The target was a bacterial N-acetyltransferase.

Target sequence: MSEVVLVERFPGVEDYLRLRKAAGMHSFSQACAVRGLPKTVYGVHLSRDGEVVAMGRVVGDGGCFFLIVDIAVAPELQGQGLGKRIMGALDAWLRANVPPSAYVSLVADGDAKYLYEKFGFVESAPVAVNMEYIMGVDGSKSTSHLDTSGKPARDH

Starting minibinder sequence: MELRVEDVEGVEVKYKYKDENEEALEIEVGDVEITFIYDYKTGILDIYVVRYVGNWLEWEEYKIKIPQ

Folding the sequences together gives this model.
């Protein structure tokens, strides 16, 4: 049985885009990824036989606002606690490094909220709700990913 | 402008691409990751320098206007 090893480094762009696609998540452009990944506050991945099989990261301003994004696990390894291992690493870092009064947030897709609740996250509705769109070409704004019929999987 | 790096020990190309609007190159040198993004329309070279410091990731951004 191959060992799954935690690495305290976020994947490079190629593995990032591949894993998001494999997990059915929204596909970011190369332009998004090359600009965004360098601005990671803290990130980790799980490696098996030199292959990135799970990931997660914290982004934000390093002080007031921290957002957990890009939680993904390779489909063939889902349901084996790897998401919990990723969240555990992020939680440990947050507890050690984030100053009091900062916001730490995420957007949970479907049943993923039950994982995040184990780490102290609660739904902010109805006090606050997430509002979003996907930036399209020429400045267009799309919300088609929120259509519950025939639309792609989660966008996080 | 064309982004490239010669094969030199200790420098690894992690990612690169080129399309109609820009080109990008990401390299790793030791514990430092550097990303170059050149915008063809504006002539701006955007450079991200990322270093891992303990369990914290620090980065700096530099923008350089390349004369036409």
């Amino acid at each position: 049985m191959s060992e799954v090893v935690l690495v305290e480094r976020f994947p490079g762009v190629e593995d990032y885009l591949r894993l998001r696609k494999a997990a059915g998540m929204h596909s970011f452009s190369q332009a998004c990824a090359v600009r965004g990944l360098p601005k990671t506050v803290y990130g980790v991945h799980l490696s098996r036989d030199g292959e990135v099989v799970a990931m997660g990261r914290v982004v934000g301003d390093g002080g007031c606002f921290f957002l957990i994004v890009d939680i993904a696990v390779a489909p063939e390894l889902q349901g084996q606690g790897l998401g919990k291992r990723i969240m555990g690493a992020l939680d440990a870092w947050l507890r050690a490094n984030v100053p009091p009064s900062a916001y730490v947030s995420l957007v949970a897709d479907g049943d993923a909220k039950y994982l995040y609740e184990k780490f102290g996250f609660v739904e902010s509705a109805p006090v606050a709700v997430n509002m979003e769109y996907i930036m399209g070409v020429d400045g267009s704004k799309s919300t088609s990913h929120l259509d519950t019929s025939g639309k792609p999987a989660r966008d996080h | 402008m064309e982004l490239r790096v010669e094969d030199v020990e200790g420098v690894e190309v992690k990612y690169k691409y080129k399309d109609e609007n820009e080109e990008a190159l990401e390299i790793e040198v030791g514990d430092v990751e550097i990303t170059f993004i050149y915008d063809y329309k504006t002539g701006i070279l955007d450079i991200y320098v990322v270093r891992y410091v303990g369990n914290w990731l620090e980065w700096e951004e530099y923008k350089i206007k390349i004369p036409q």

None of these binders was made or tested, so all structures and binding effects are computed predictions.

The first mutant, Y48D/N55Y/L57V, altered the binder's fourth strand, its fifth strand and the loop between them. The starting sequence, which served as the working design, had no reliable placement on the target, so its contacts were unknown. The mutant scored below it and was equally hard to place, leaving no structural explanation.

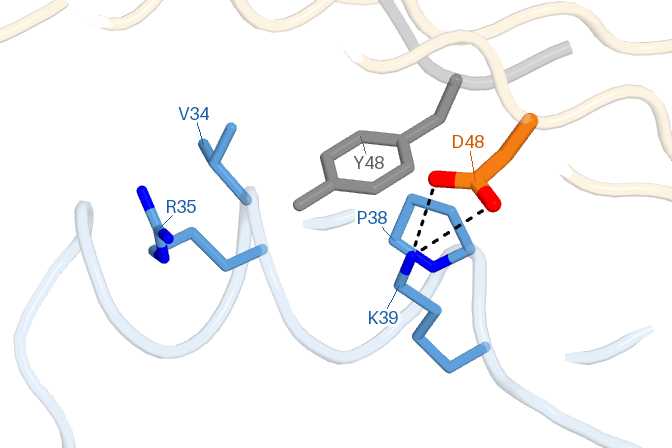
Y48D is shown with target Val34, Arg35, Pro38 and Lys39, with the old side chain gray, the new one orange and target residues blue. Here and below, any dashes link polar atoms that lie close in one sampled model; only those that persist from model to model count as bonds in the text.

E22M/Y48L/N55F put hydrophobic side chains on the second strand, the fourth strand and the loop. The combination was computed to be unfavorable. The added nonpolar surface brought no defined binding mode.

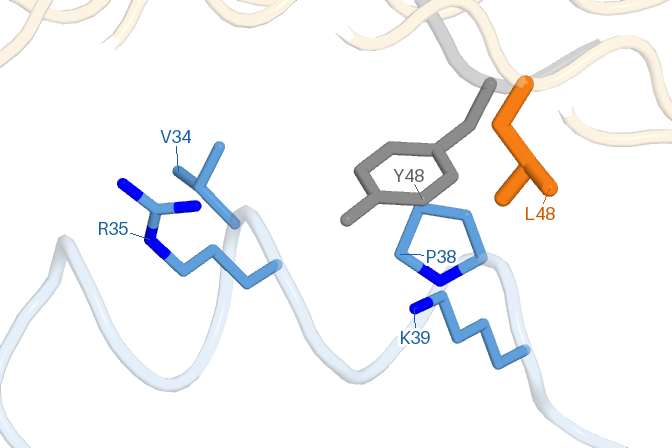
Y48L appears with target Val34, Arg35, Pro38 and Lys39.

In Y15E/Y48I/W56R, aromatics on the first and fifth strands became charged residues, and binder Tyr48 became isoleucine. Weaker binding was predicted. Losing three aromatic side chains may have removed useful packing surface, but their effects could not be separated.

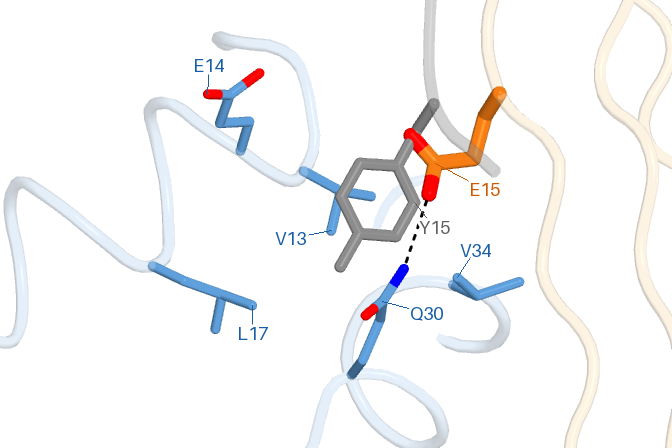
Y15E is drawn with target Val13, Glu14, Gln30 and Val34.

The single edit I37W placed a bulky indole on the third strand. It scored below the working design. Crowding was a possible cause, although no dependable model of the complex supported this.

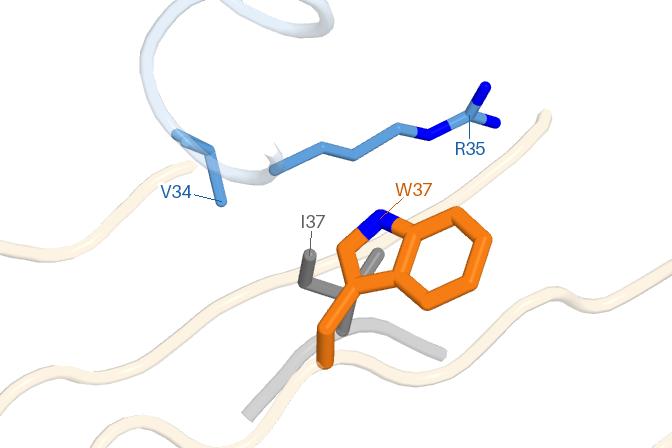
I37W is shown with target Val34 and Arg35.

Y15L exchanged a first-strand tyrosine for a smaller aliphatic residue and was computed to be unfavorable. Since leucine is also hydrophobic, the result suggested that the ring, its reach or its hydroxyl mattered.

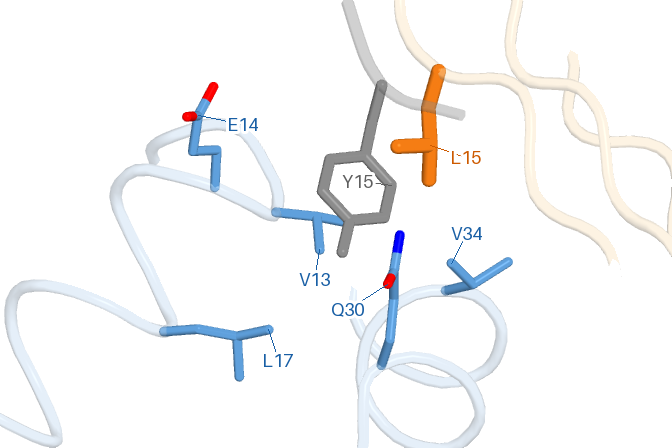
Y15L appears with target Val13, Glu14, Gln30 and Val34.

E22L/A24R/Y52F removed an acid from the second strand, added a base nearby and deleted a hydroxyl on the fourth. This mutant was predicted to bind more weakly. The shift toward positive charge may have contributed, but no contacts could be assigned.

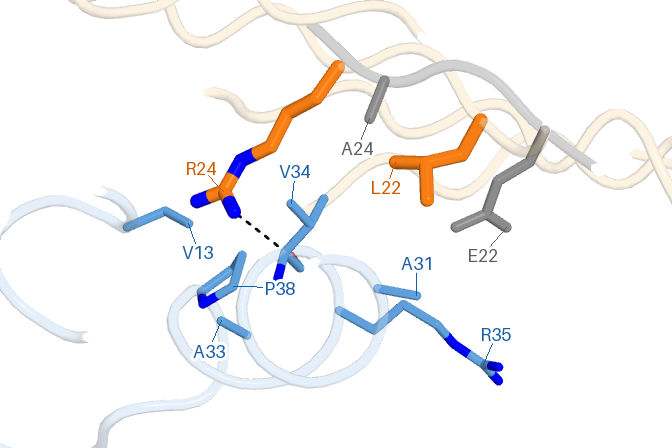
A24R and E22L are drawn with target residues including Ala31, Val34 and Arg35.

Y17L/E22H/A24F took a ring from the first strand and added rings to the second, again replacing binder Glu22. The working design scored above it. With the docking still uncertain, no individual edit could be blamed.

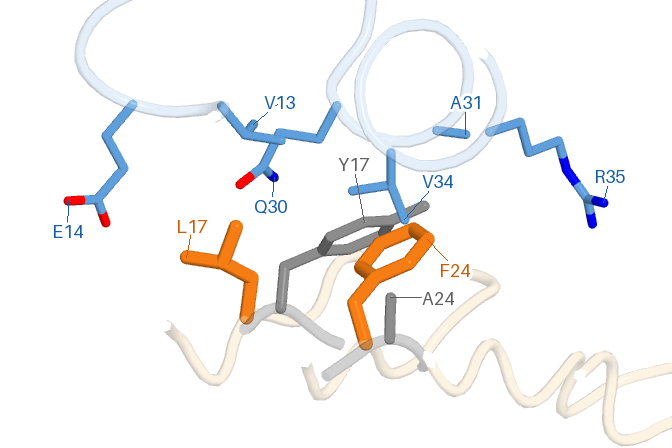
Y17L and A24F are shown with target Gln30, Ala31, Val34 and Arg35.

W56F substituted a smaller aromatic at the start of the fifth strand. It scored about level with the working design and was not kept. Phenylalanine could apparently stand in for the indole, at least in this poorly docked background.

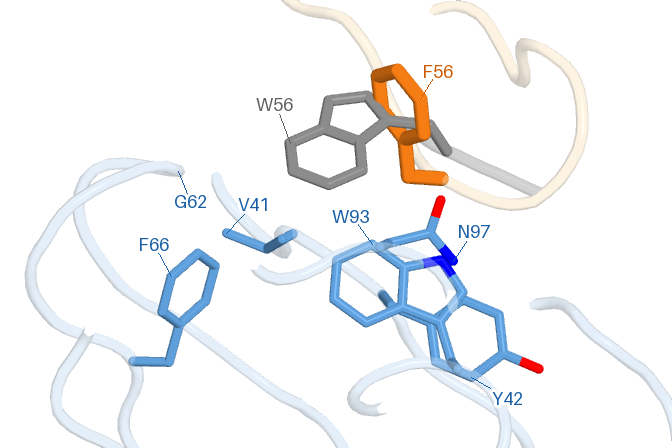
W56F appears with target Val41, Phe66, Trp93 and Asn97.

Y15I/I37Q/W59D put isoleucine on the first strand, an amide on the third and an acid on the fifth. Together these were computed to be unfavorable. The result agreed with earlier replacements of binder Tyr15, though the two polar edits could also have been costly.

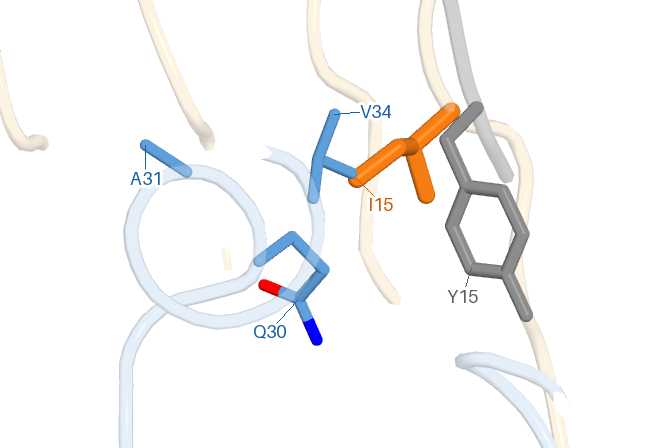
Y15I is drawn with target Gln30, Ala31 and Val34, with the old binder laid onto the new pose.

Y15E/W56R/L57A combined two charged replacements with a truncation on the fifth strand. Predicted binding weakened. As before, the price of burying charges in place of aromatics offered a plausible reason, unconfirmed by any reliable structure.

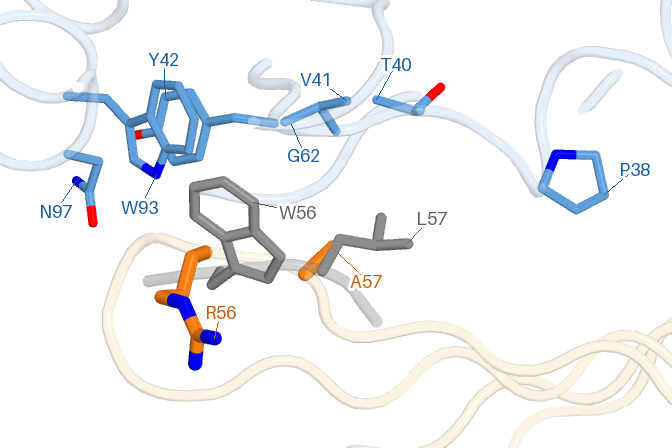
W56R and L57A are shown with target Pro38, Val41, Trp93 and Asn97.

Y17I replaced another first-strand tyrosine with a β-branched residue. It scored below the working design. Isoleucine generally suits strands, so the loss more likely reflected the missing phenol than a strained backbone.

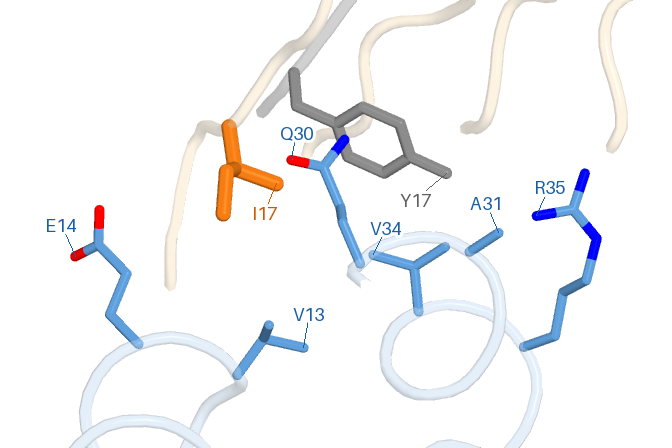
Y17I appears with target Gln30, Ala31, Val34 and Arg35.

Y48I/V50S/L57Q reduced one fourth-strand side chain, gave its neighbor a hydroxyl and put an amide on the fifth strand. The old residues had no assignable partners. The mutant scored far above the starting sequence and became the working design.

A defined interface now appeared. Binder Ile48 and Ser50 lay against target Pro38, and Ser50 hydrogen-bonded to that proline's backbone. Binder Gln57 hydrogen-bonded to the backbone of target Leu37 and Pro38, contacted Thr40 and Val41, and paired its own main chain with that of Val41. The polar side chains probably satisfied exposed backbone groups, which valine and leucine side chains cannot do. Y48I had also occurred in an unfavorable mutant, and none of the three edits was tried alone, so the gain belonged to the set.

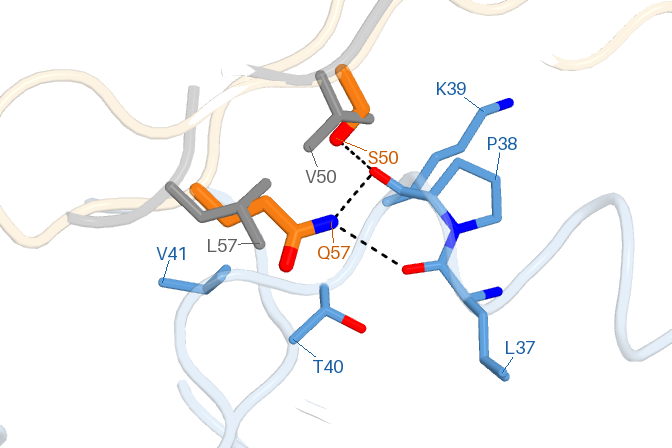
L57Q and V50S are drawn with the target segment from Leu37 to Val41.

E26V replaced a second-strand glutamate that only grazed target Val13. The mutant was predicted to bind more tightly, and the edit joined the working design. Binder Val26 made just marginal contact with target Val34, so the contacts did not explain the gain. Valine's preference for strands may have helped.

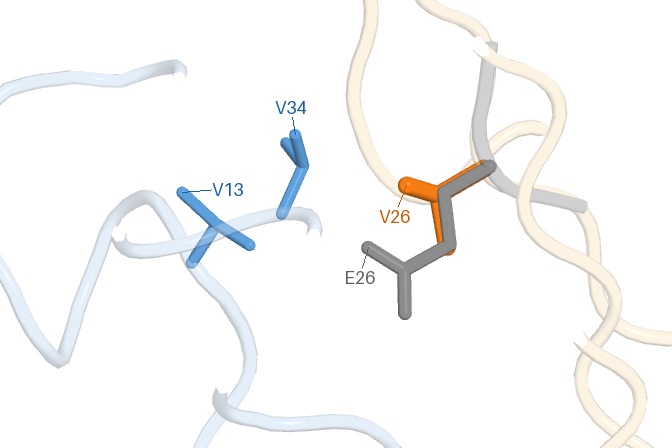
E26V is shown with target Val13 and Val34.

T35L/W59N/E61W altered binder Thr35, which rested on target Val34, together with Trp59 and Glu61, which met target Lys39 through packing and a salt bridge, respectively. It was computed to be strongly unfavorable. The new residues kept the same partners, and Asn59 added a hydrogen bond to the target's Pro38 backbone, but the salt bridge was gone. Elsewhere, binder Ala24 and Ile37 left Val34, and Ser50 lost its hydrogen bond. The missing charge pair and a shifted sheet probably outweighed the new bond.

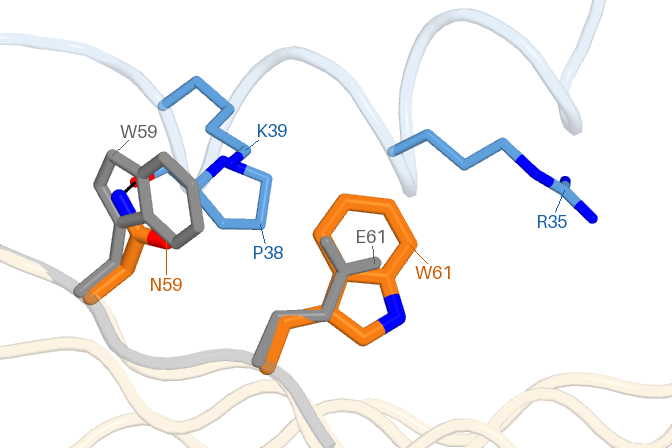
W59N and E61W appear with target Arg35, Pro38 and Lys39.

Y15V/Y17I/T35Y changed three binder residues that touched target Val34. Tyr15 also contacted target Val13, Glu14 and Gln30, hydrogen-bonding to the last, while Tyr17 lay against Gln30 and hydrogen-bonded to the Ala31 backbone. Much weaker binding was predicted. Val15 scarcely reached target Val13, and Ile17 retained only its packing against Gln30. Binder Tyr35 spanned target Val34 and Pro38, and binder Glu22 gained contact with Ala31, but these additions apparently could not replace the first-strand rings and their hydrogen bonds.

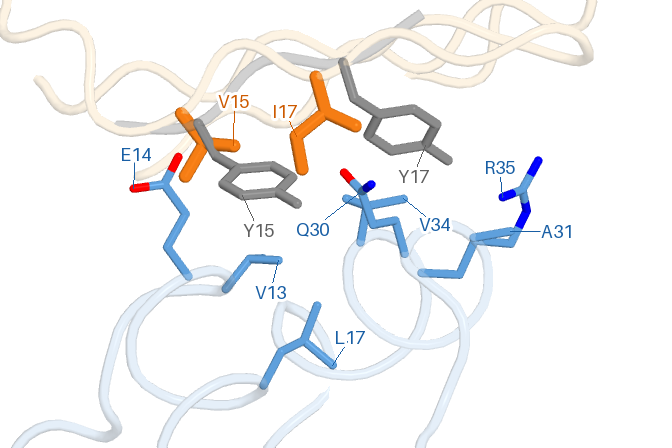
Y15V and Y17I are drawn with target Val13, Gln30, Ala31 and Val34.

E22Y/Q57A/W59M replaced binder Glu22, which formed a salt bridge with target Arg35, Gln57, which engaged the backbone around Pro38, and Trp59, which leaned on Lys39. The mutant scored far below the working design. Tyr22 contacted target Ala31 and hydrogen-bonded to its backbone, Met59 still touched Lys39, and Ala57 kept only the main-chain bond to Val41.

Binder Asp46 took over the pairing with Arg35, but the like charge of binder Lys63 also came close to that arginine. Both first-strand tyrosines lost their hydrogen bonds. The penalty probably reflected this widespread loss of polar interactions.

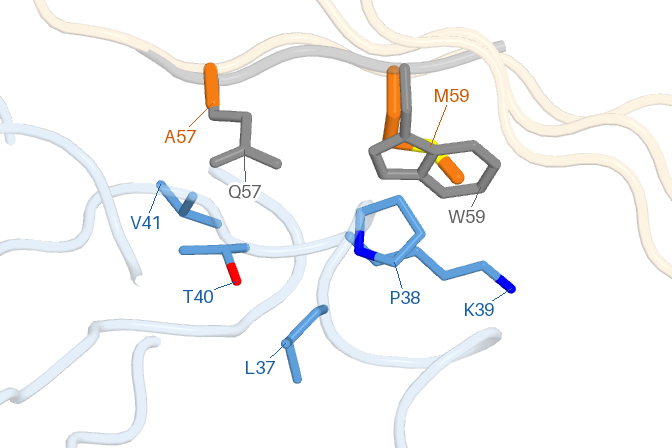
Q57A and W59M are shown with the target segment from Leu37 to Val41.

The best design overall carried E26V/Y48I/V50S/L57Q. It scored far above the starting sequence and had a confidently predicted interface.

Final sequence: MELRVEDVEGVEVKYKYKDENEEALVIEVGDVEITFIYDYKTGILDIIVSRYVGNWQEWEEYKIKIPQ

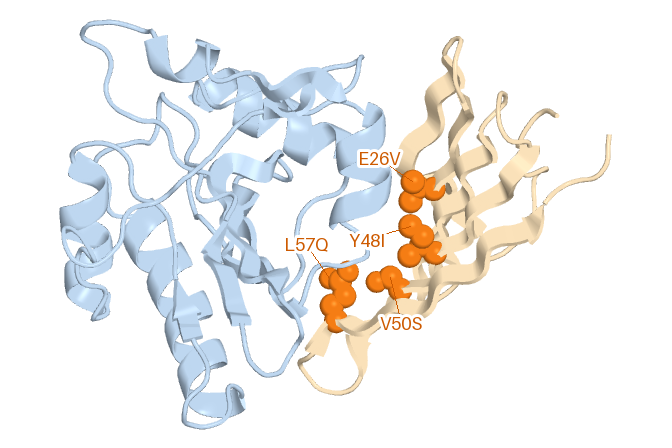
The final complex is shown with the target pale blue, the binder pale orange and the side chains changed by E26V/Y48I/V50S/L57Q as orange spheres.

Against this target, the predictions favored a sheet that combined packing with hydrogen bonds to exposed backbone. Around target Pro38, the preferred binder set was an aliphatic residue at position 48, a small hydroxyl at 50 and glutamine at 57. On the helix bearing target Gln30 and Val34, the binder did best with tyrosines at 15 and 17, supported by compact residues at 24, 35 and 37. Valine was preferred to glutamate at the peripheral position 26.

Binder acids at 22 and 61 complemented target Arg35 and Lys39, with Trp59 against the lysine. Binder Trp56 sat among target Val41, Gly62, Phe66, Trp93 and Asn97, although phenylalanine had scored similarly in the starting background. Binder Asn55 added hydrogen bonds to Trp93 and Asn97, and Tyr52 rested on target Arg9.

Single edits argued against aliphatic replacements of binder Tyr15 or Tyr17 and against tryptophan at 37. On the less direct evidence of combined edits, the predictions also disfavored removing either salt-bridging acid, placing arginine at 56, enlarging Thr35, replacing Trp59 or truncating Gln57.